Designing a minibinder for a ribosomal RNA adenine methylase domain

The target is the ribosomal RNA adenine methylase transferase N-terminal domain-containing protein from Candidatus Beckwithbacteria.

Target sequence: MRKSILYNQNFFKDQRLVELIVRRLNIGPNDFVYEIGPGRGMITRELAKTAGKVVAVEIDPRLCLHLQVEFTANPQVKIINADWLNYRVPESNYKVFANIPFNLTAKIVNRLVTDRKFMEAFLVV

Starting binder: MRYLLDIVPVEDDEDAEPFDLARNLPKDEDGTVRTTTVRVPGGLEIPIIPVTEESLRADERERAAQ

Here is the predicted structure of the unmutated complex.
């Protein structure tokens, strides 16, 4: 019988790393953050506690719907169903956070260089 | 191993080349934990931090000392 405790220990490790990552982002109430690929919302929940506004862009419509329901009570958080690489950001002076597959990193970095509208971007690869 | 890239815009570099992540990531996987900073032509500076508790805490201590 495999113990599910081992999977739960991995969950605690993930939360600890999440907290350290979020502290490194140095996000505050005056920050507007675009999150690319929020997935199950581990970072999104932490951003909601500290950022002035969060727009999370999720390509999977099922994950997007789940997150929209979860964040109903957080008006500073908006979850949209879109592909970031085809999404035109109307704002300037935003920060970016993305937890993305390695093969998409070059495309995202090259778009950031082209847009030049961001203040700082954090990618986990 | 995963990495946290902190992408910071810097002043223009007219000799910019497209970013190649594979050429710019640390290659040393064997237990050496450190932050590396890469300057990418095209106006980006990228501190790269391994996603481990040890590396993230070490980076935090270094930043606090500045």
């Amino acid at each position: 019988m495999r113990k599910s405790i081992l999977y739960n220990q991995n969950f605690f490790k993930d939360q600890r790393l999440v907290e350290l990552i979020v502290r490194r982002l140095n996000i505050g109430p005056n920050d507007f953050v675009y999150e690319i690929g929020p997935g199950r919302g581990m970072i999104t929940r932490e951003l909601a506690k500290t950022a002035g506004k969060v727009v999370a862009v999720e390509i999977d419509p099922r994950l997007c719907l789940h997150l929209q329901v979860e964040f109903t009570a957080n008006p500073q958080v908006k979850i949209i169903n879109a592909d970031w690489l085809n999404y035109r950001v109307p704002e300037s002076n935003y920060k970016v956070f993305a937890n993305i597959p390695f093969n998409l990193t070059a495309k995202i970095v090259n778009r950031l260089v082209t847009d030049r509208k961001f203040m700082e971007a954090f990618l986990v690869v | 191993m995963r990495y946290l890239l902190d992408i910071v815009p810097v002043e223009d570099d007219e000799d910019a080349e497209p970013f190649d992540l594979a050429r710019n990531l640390p290659k040393d996987e064997d237990g050496t934990v450190r932050t590396t900073t890469v300057r990418v032509p095209g106006g980006l500076e990228i501190p790269i931090i391994p996603v481990t508790e040890e590396s993230l805490r070490a980076d935090e201590r270094e930043r606090a000392a500045q």

All structures and binding outcomes here are a model's predictions, not laboratory measurements.

1. Changing binder leucine 4 to tyrosine and proline 18 to isoleucine makes predicted binding much weaker. Leu4, in the first strand, rests against target Arg24, while loop residue Pro18 only grazes target Asn110. The model cannot place the variant reliably, so neither substitution can be singled out. The starting binder remains the working design.

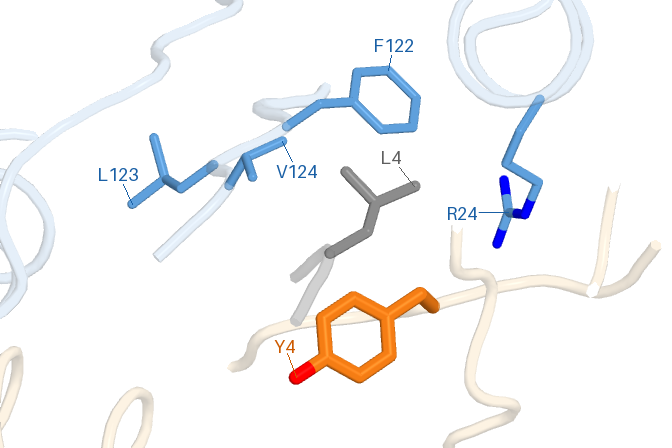
Leucine 4 to tyrosine, overlaid on the earlier pose near target Arg24, Phe122, Leu123 and Val124, with the old side chain gray, the new one orange and target residues blue. These views use one predicted model apiece and draw its polar contacts as dashes; the discussion ignores those that don't recur across predictions.

2. Leucine 4 to lysine, isoleucine 49 to threonine and leucine 56 to tyrosine are together predicted to be strongly deleterious. Binder Leu4 and Ile49 originally lie against target Arg24, and helical Leu56 against target Leu20. Making these hydrophobic contacts more polar could be costly, but there is no dependable new pose to check. All three are dropped.

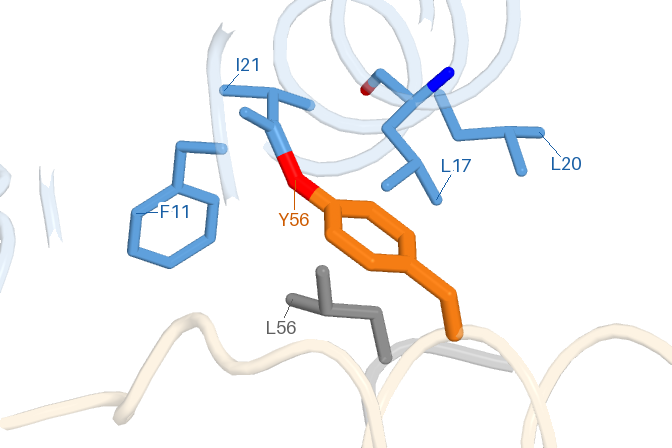
Leucine 56 to tyrosine, with target Phe11, Leu17, Leu20 and Ile21.

3. Alanine 65 to arginine is predicted to be neutral. Near the end of the binder's helix, neither side chain makes lasting contact with the target, which probably explains the indifference. Ala65 stays.

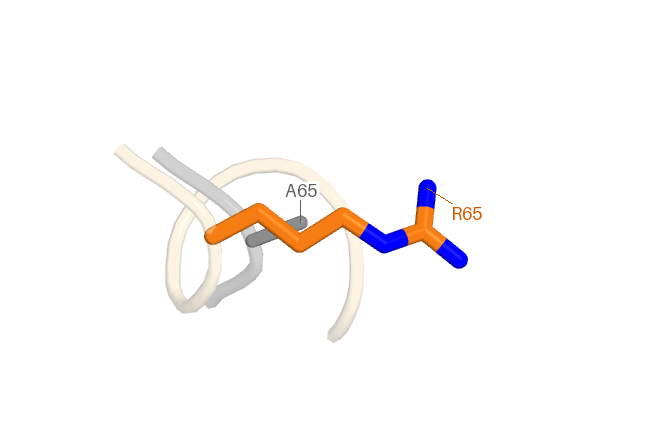
Alanine 65 to arginine, with no target residue near enough to draw.

4. With methionine 1 to glutamine and valine 51 to alanine, the binder is more likely to bind, by the model. Position 1 skims target Val125 either way, while loop position 51 trades target Leu17 for Phe11. Binder Leu4, Leu5 and Ile7 gain contacts with target Phe122, Leu123 and Leu112, respectively, although Ile49 leaves target Arg24. The smaller alanine may let the first strand settle closer, but its effect is not isolated. This becomes the working design.

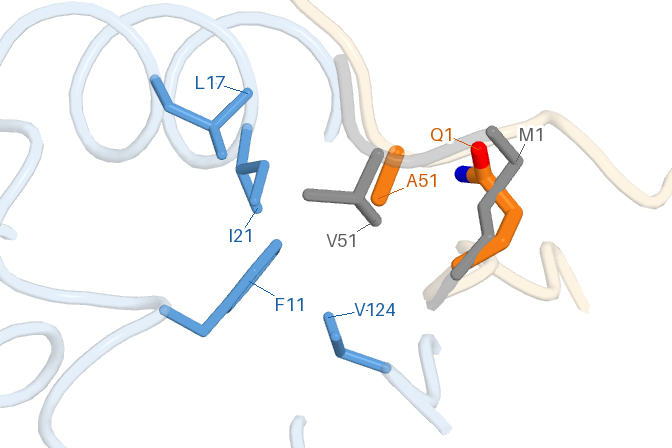
Valine 51 to alanine and methionine 1 to glutamine, with target Phe11, Leu17, Ile21 and Val124.

5. Glycine 43 to aspartate with leucine 56 to isoleucine is computed to be unfavorable. In the binder's third strand, Asp43 replaces a backbone hydrogen bond to target Arg116 with a salt bridge. Ile56 reaches target Ile21 as well as Leu20. However, binder Leu4 and Asp6 no longer nestle against target Arg24, and Leu4 also leaves target Phe122. Those losses may outweigh the gains, and the pair is set aside.

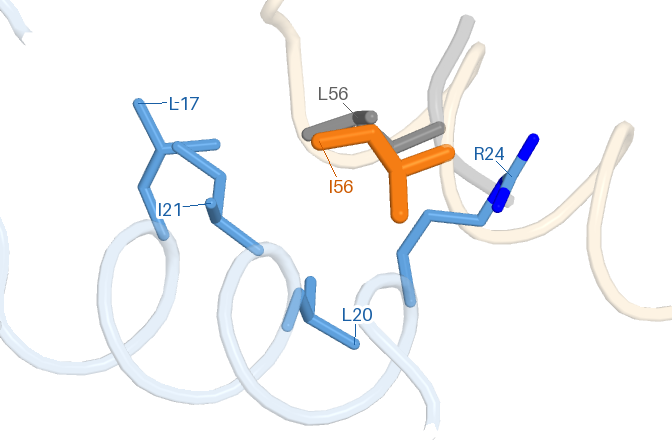
Leucine 56 to isoleucine, with target Leu17, Leu20, Ile21 and Arg24.

6. Leucine 5 to glutamate, leucine 21 to tryptophan and leucine 44 to phenylalanine leave the binder far less likely to bind, by the model. The original leucines cover target Leu123, Phe102 with Thr105, and the Leu112, Val113 and Phe118 patch, respectively. Putting a charge against target Leu123 is one plausible cause, though the new pose is too uncertain to tell. The leucines stay.

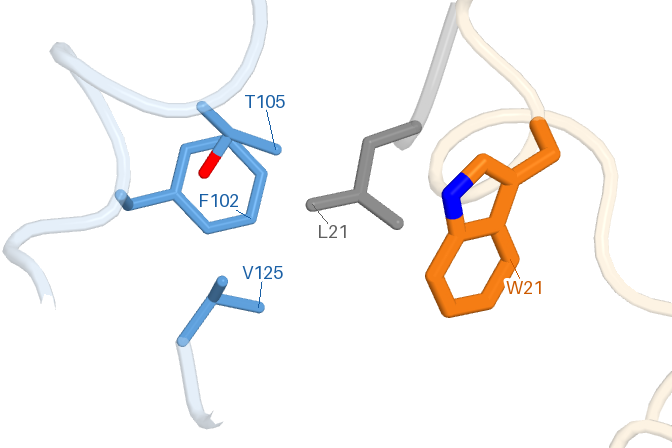
Leucine 21 to tryptophan, overlaid on the earlier pose near target Phe102, Thr105 and Val125.

7. Glycine 42 to alanine weakens predicted binding. This binder loop position keeps its backbone hydrogen bond to target Arg116, and the added methyl touches target Val113. Meanwhile, the three first-strand contacts gained in design 4 disappear, suggesting that even a small side chain here shifts the binder. Gly42 is retained.

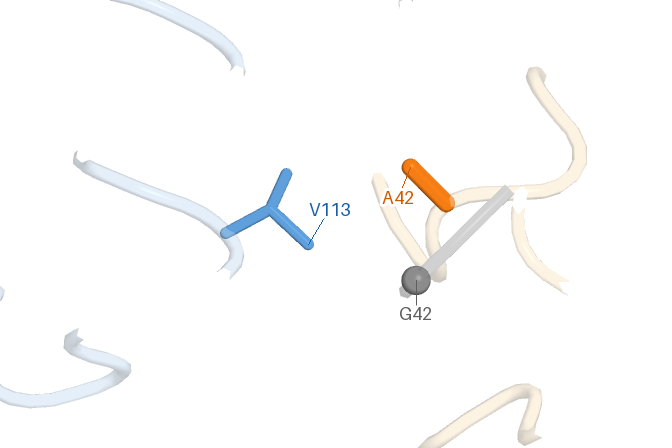
Glycine 42 to alanine, beside target Val113.

8. Leucine 5 to alanine is computed to be highly unfavorable. The backbone still pairs with target Leu123, but the side chain no longer reaches it. Binder Ile7 and Phe19 also lose target Leu112 and Val109, respectively. This lone substitution suggests that strand pairing needs hydrophobic support, so Leu5 stays.

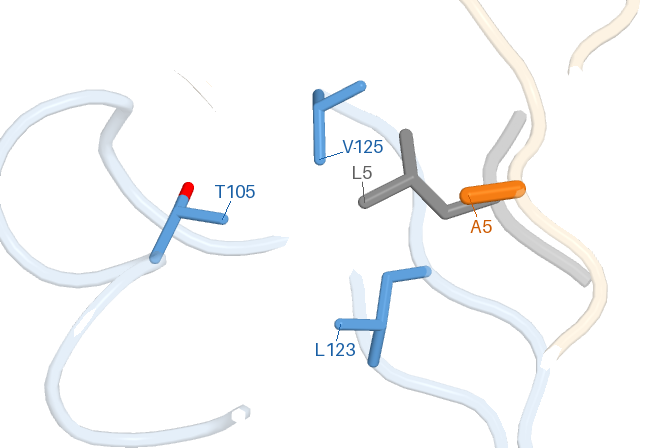
Leucine 5 to alanine, with target Thr105, Leu123 and Val125.

9. Predicted binding is far weaker with isoleucine 46 to lysine and glutamate 53 to glutamine. In the third strand, Ile46 brushes target Val109, whereas Lys46 finds no stable partner. In the helix, Gln53 gives up the salt bridge to target Arg16, gaining a hydrogen bond to target Asp14 and contact with Leu17. Either the lost charge pair or a lysine near a hydrophobic surface could be responsible. Neither is kept.

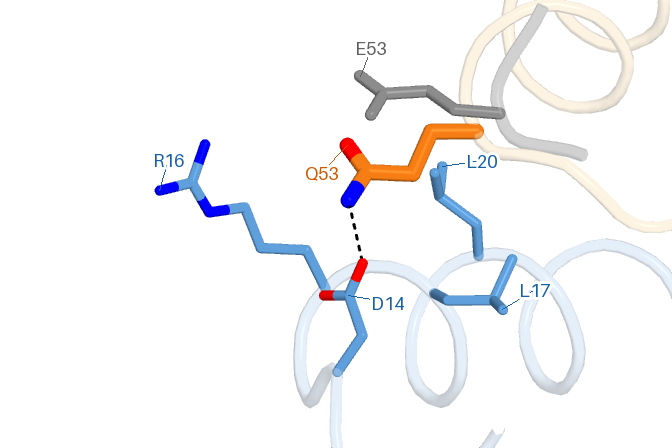
Glutamate 53 to glutamine, with target Asp14, Arg16, Leu17 and Leu20.

10. Leucine 21 to valine plus leucine 44 to tryptophan is predicted to be neutral. Binder Val21 still meets target Phe102 and Thr105. Trp44 loses target Leu112, keeps Val113 and Phe118, reaches Arg116 and hydrogen bonds to the Val113 backbone. A large ring evidently can fit here, so bulk at position 44 is a doubtful explanation for design 6. The working design is unchanged.

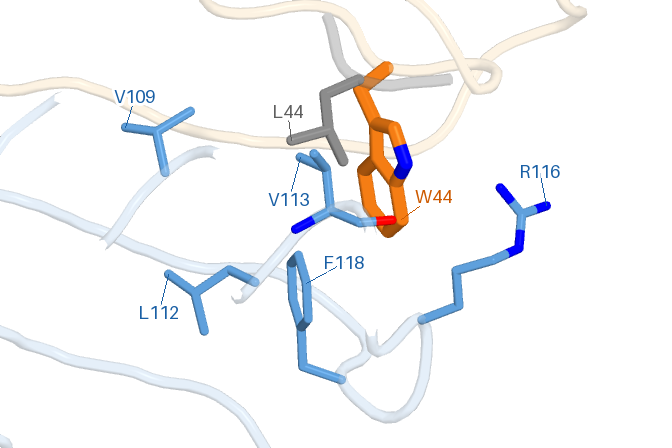
Leucine 44 to tryptophan, with target Val109, Leu112, Val113, Arg116 and Phe118.

11. Aspartate 6 to methionine is predicted to be beneficial. In the first strand, Asp6 forms a salt bridge with target Arg24 but also sits close to the negative target Glu120. Met6 keeps contact with target Arg24 and Phe122 while shedding both charge interactions. Relieving repulsion and offering a hydrophobic side chain seem to be worth more than the bridge. Met6 joins the working design.

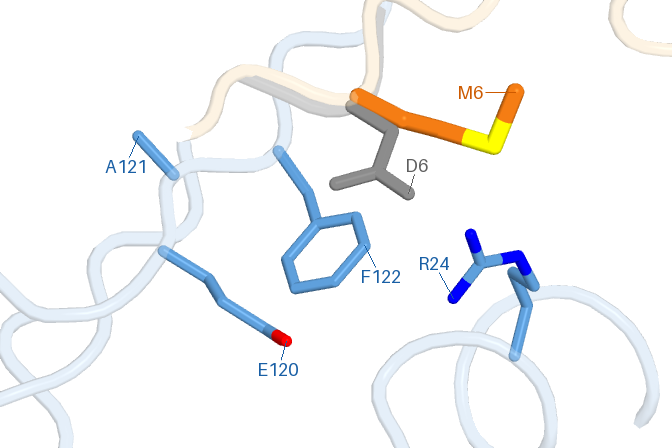
Aspartate 6 to methionine, with target Arg24, Glu120, Ala121 and Phe122.

12. Valine 8 to threonine leaves predicted binding about the same. Binder Val8 has no persistent target contact in the working design, and Thr8 only grazes target Met119 and Glu120. The hydroxyl apparently adds little, and Val8 stays.

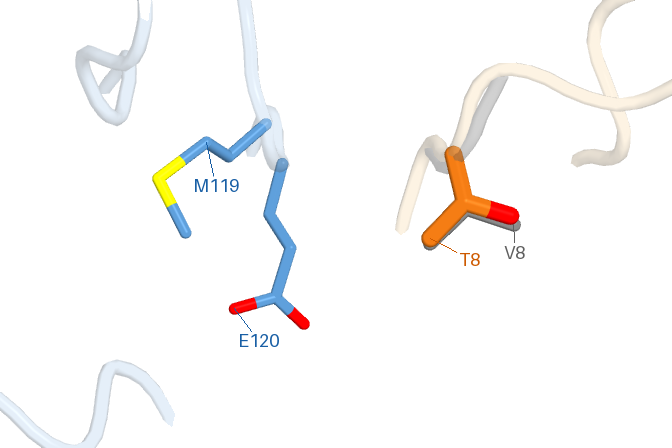
Valine 8 to threonine, with target Met119 and Glu120.

13. Arginine 2 to phenylalanine makes the design less likely to bind, by the model. Both side chains lie against target Phe11, Val124 and Val125, but only arginine hydrogen bonds to target Asn99 and the backbone of Val124 and Val125. Those bonds probably anchor this end of the binder, and Arg2 is kept.

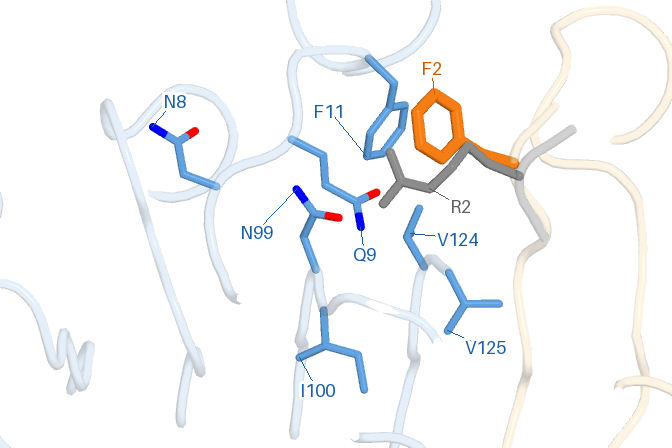
Arginine 2 to phenylalanine, with target residues including Phe11, Asn99, Val124 and Val125.

14. Together, leucine 4 to tyrosine, leucine 44 to phenylalanine and leucine 56 to tyrosine are predicted to be severely deleterious. In the working design, Leu4 lightly touches target Arg24 and Phe122 through Val124, Leu44 covers the patch around target Val113, and Leu56 meets target Leu20 and Ile21. No trustworthy pose emerges. Each substitution has appeared in an earlier poorly placed design, but never alone, so the cause is unresolved. None is adopted.

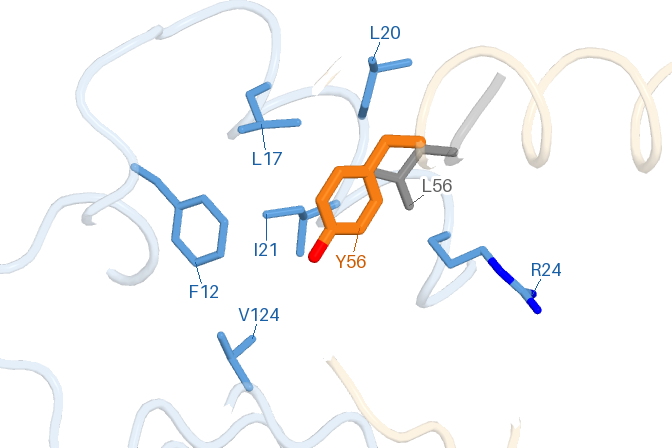
Leucine 56 to tyrosine, with target residues including Leu17, Leu20, Ile21 and Arg24.

15. Glycine 43 to leucine with arginine 63 to serine gives much weaker predicted binding. Leu43 touches target Val113, but binder positions 42 and 43 both lose their backbone hydrogen bonds to target Arg116. In the helix, Ser63 removes a like-charge pairing with target Arg24 along with the contact itself. As in design 5, replacing Gly43 may disturb the local backbone, though the second substitution clouds that reading. Both are discarded.

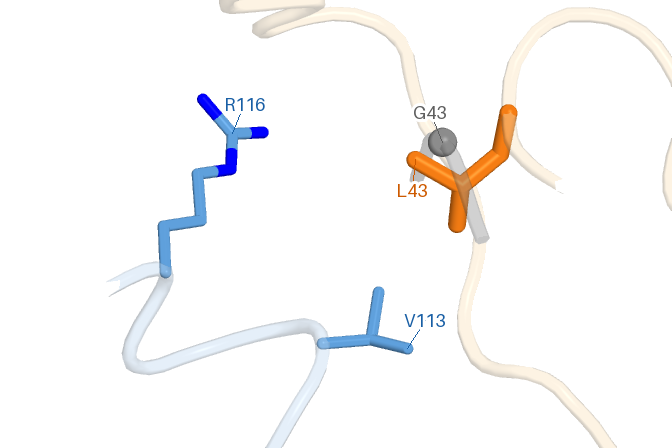
Glycine 43 to leucine, with target Val113 and Arg116.

16. Glutamate 54 to alanine, arginine 57 to lysine and aspartate 59 to glutamate, all in the binder's helix, are computed to be favorable. Position 54 stays clear of the target. Lys57 keeps contact with target Leu20, and its positive neighbor is now target Arg16 instead of Arg23. Glu59 preserves the salt bridge to target Arg24 and also lies against that side chain. Its extra reach may help, but the three share the credit and are carried forward.

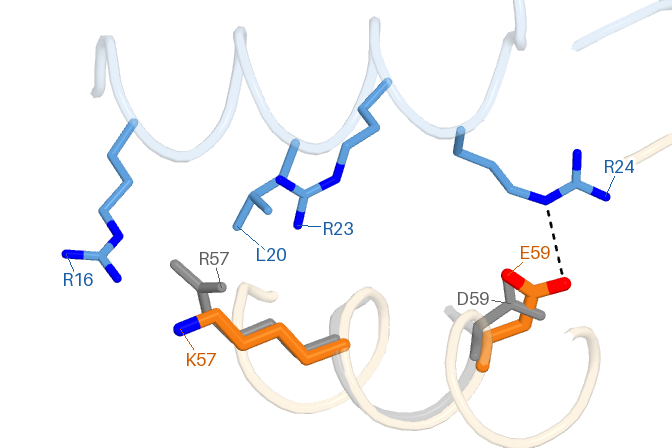
Arginine 57 to lysine and aspartate 59 to glutamate, with target Arg16, Leu20, Arg23 and Arg24.

Design 16 is the best overall, with a confidently modelled interface and much stronger predicted binding than the start. It combines Gln1, Met6, Ala51, Ala54, Lys57 and Glu59.

Final binder: QRYLLMIVPVEDDEDAEPFDLARNLPKDEDGTVRTTTVRVPGGLEIPIIPATEASLKAEERERAAQ

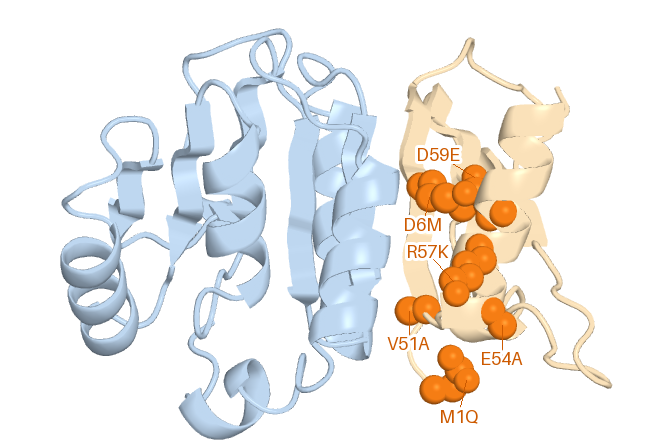
The whole final complex, with the target pale blue, the binder pale orange and side chains that differ from the start as orange spheres.

The predictions favor a binder strand that pairs with target Ala121, Leu123 and Val125 through the backbones of Ile7, Leu5 and Tyr3. That strand does best with a hydrogen-bonding arginine at position 2, a substantial hydrophobic side chain at 5 and uncharged methionine at 6. Nearby, hydrophobic binder residues 19, 21, 44 and 46 cover the target surface from Phe102 to Phe118, while Gly42 and Gly43 offer their backbones to target Arg116. On the binder's helix, the favored arrangement puts Leu56 against target Leu20, with glutamates 53, 60 and 59 facing target Arg16, Arg23 and Arg24, respectively.

The predictions argue against trimming binder Leu5, removing the hydrogen bonds of Arg2, adding a side chain at 42 or placing aspartate beside target Glu120. Replacing binder Gly43, neutralizing Glu53 and putting tyrosine at 4 or 56 also look risky, though those changes appear only in combinations.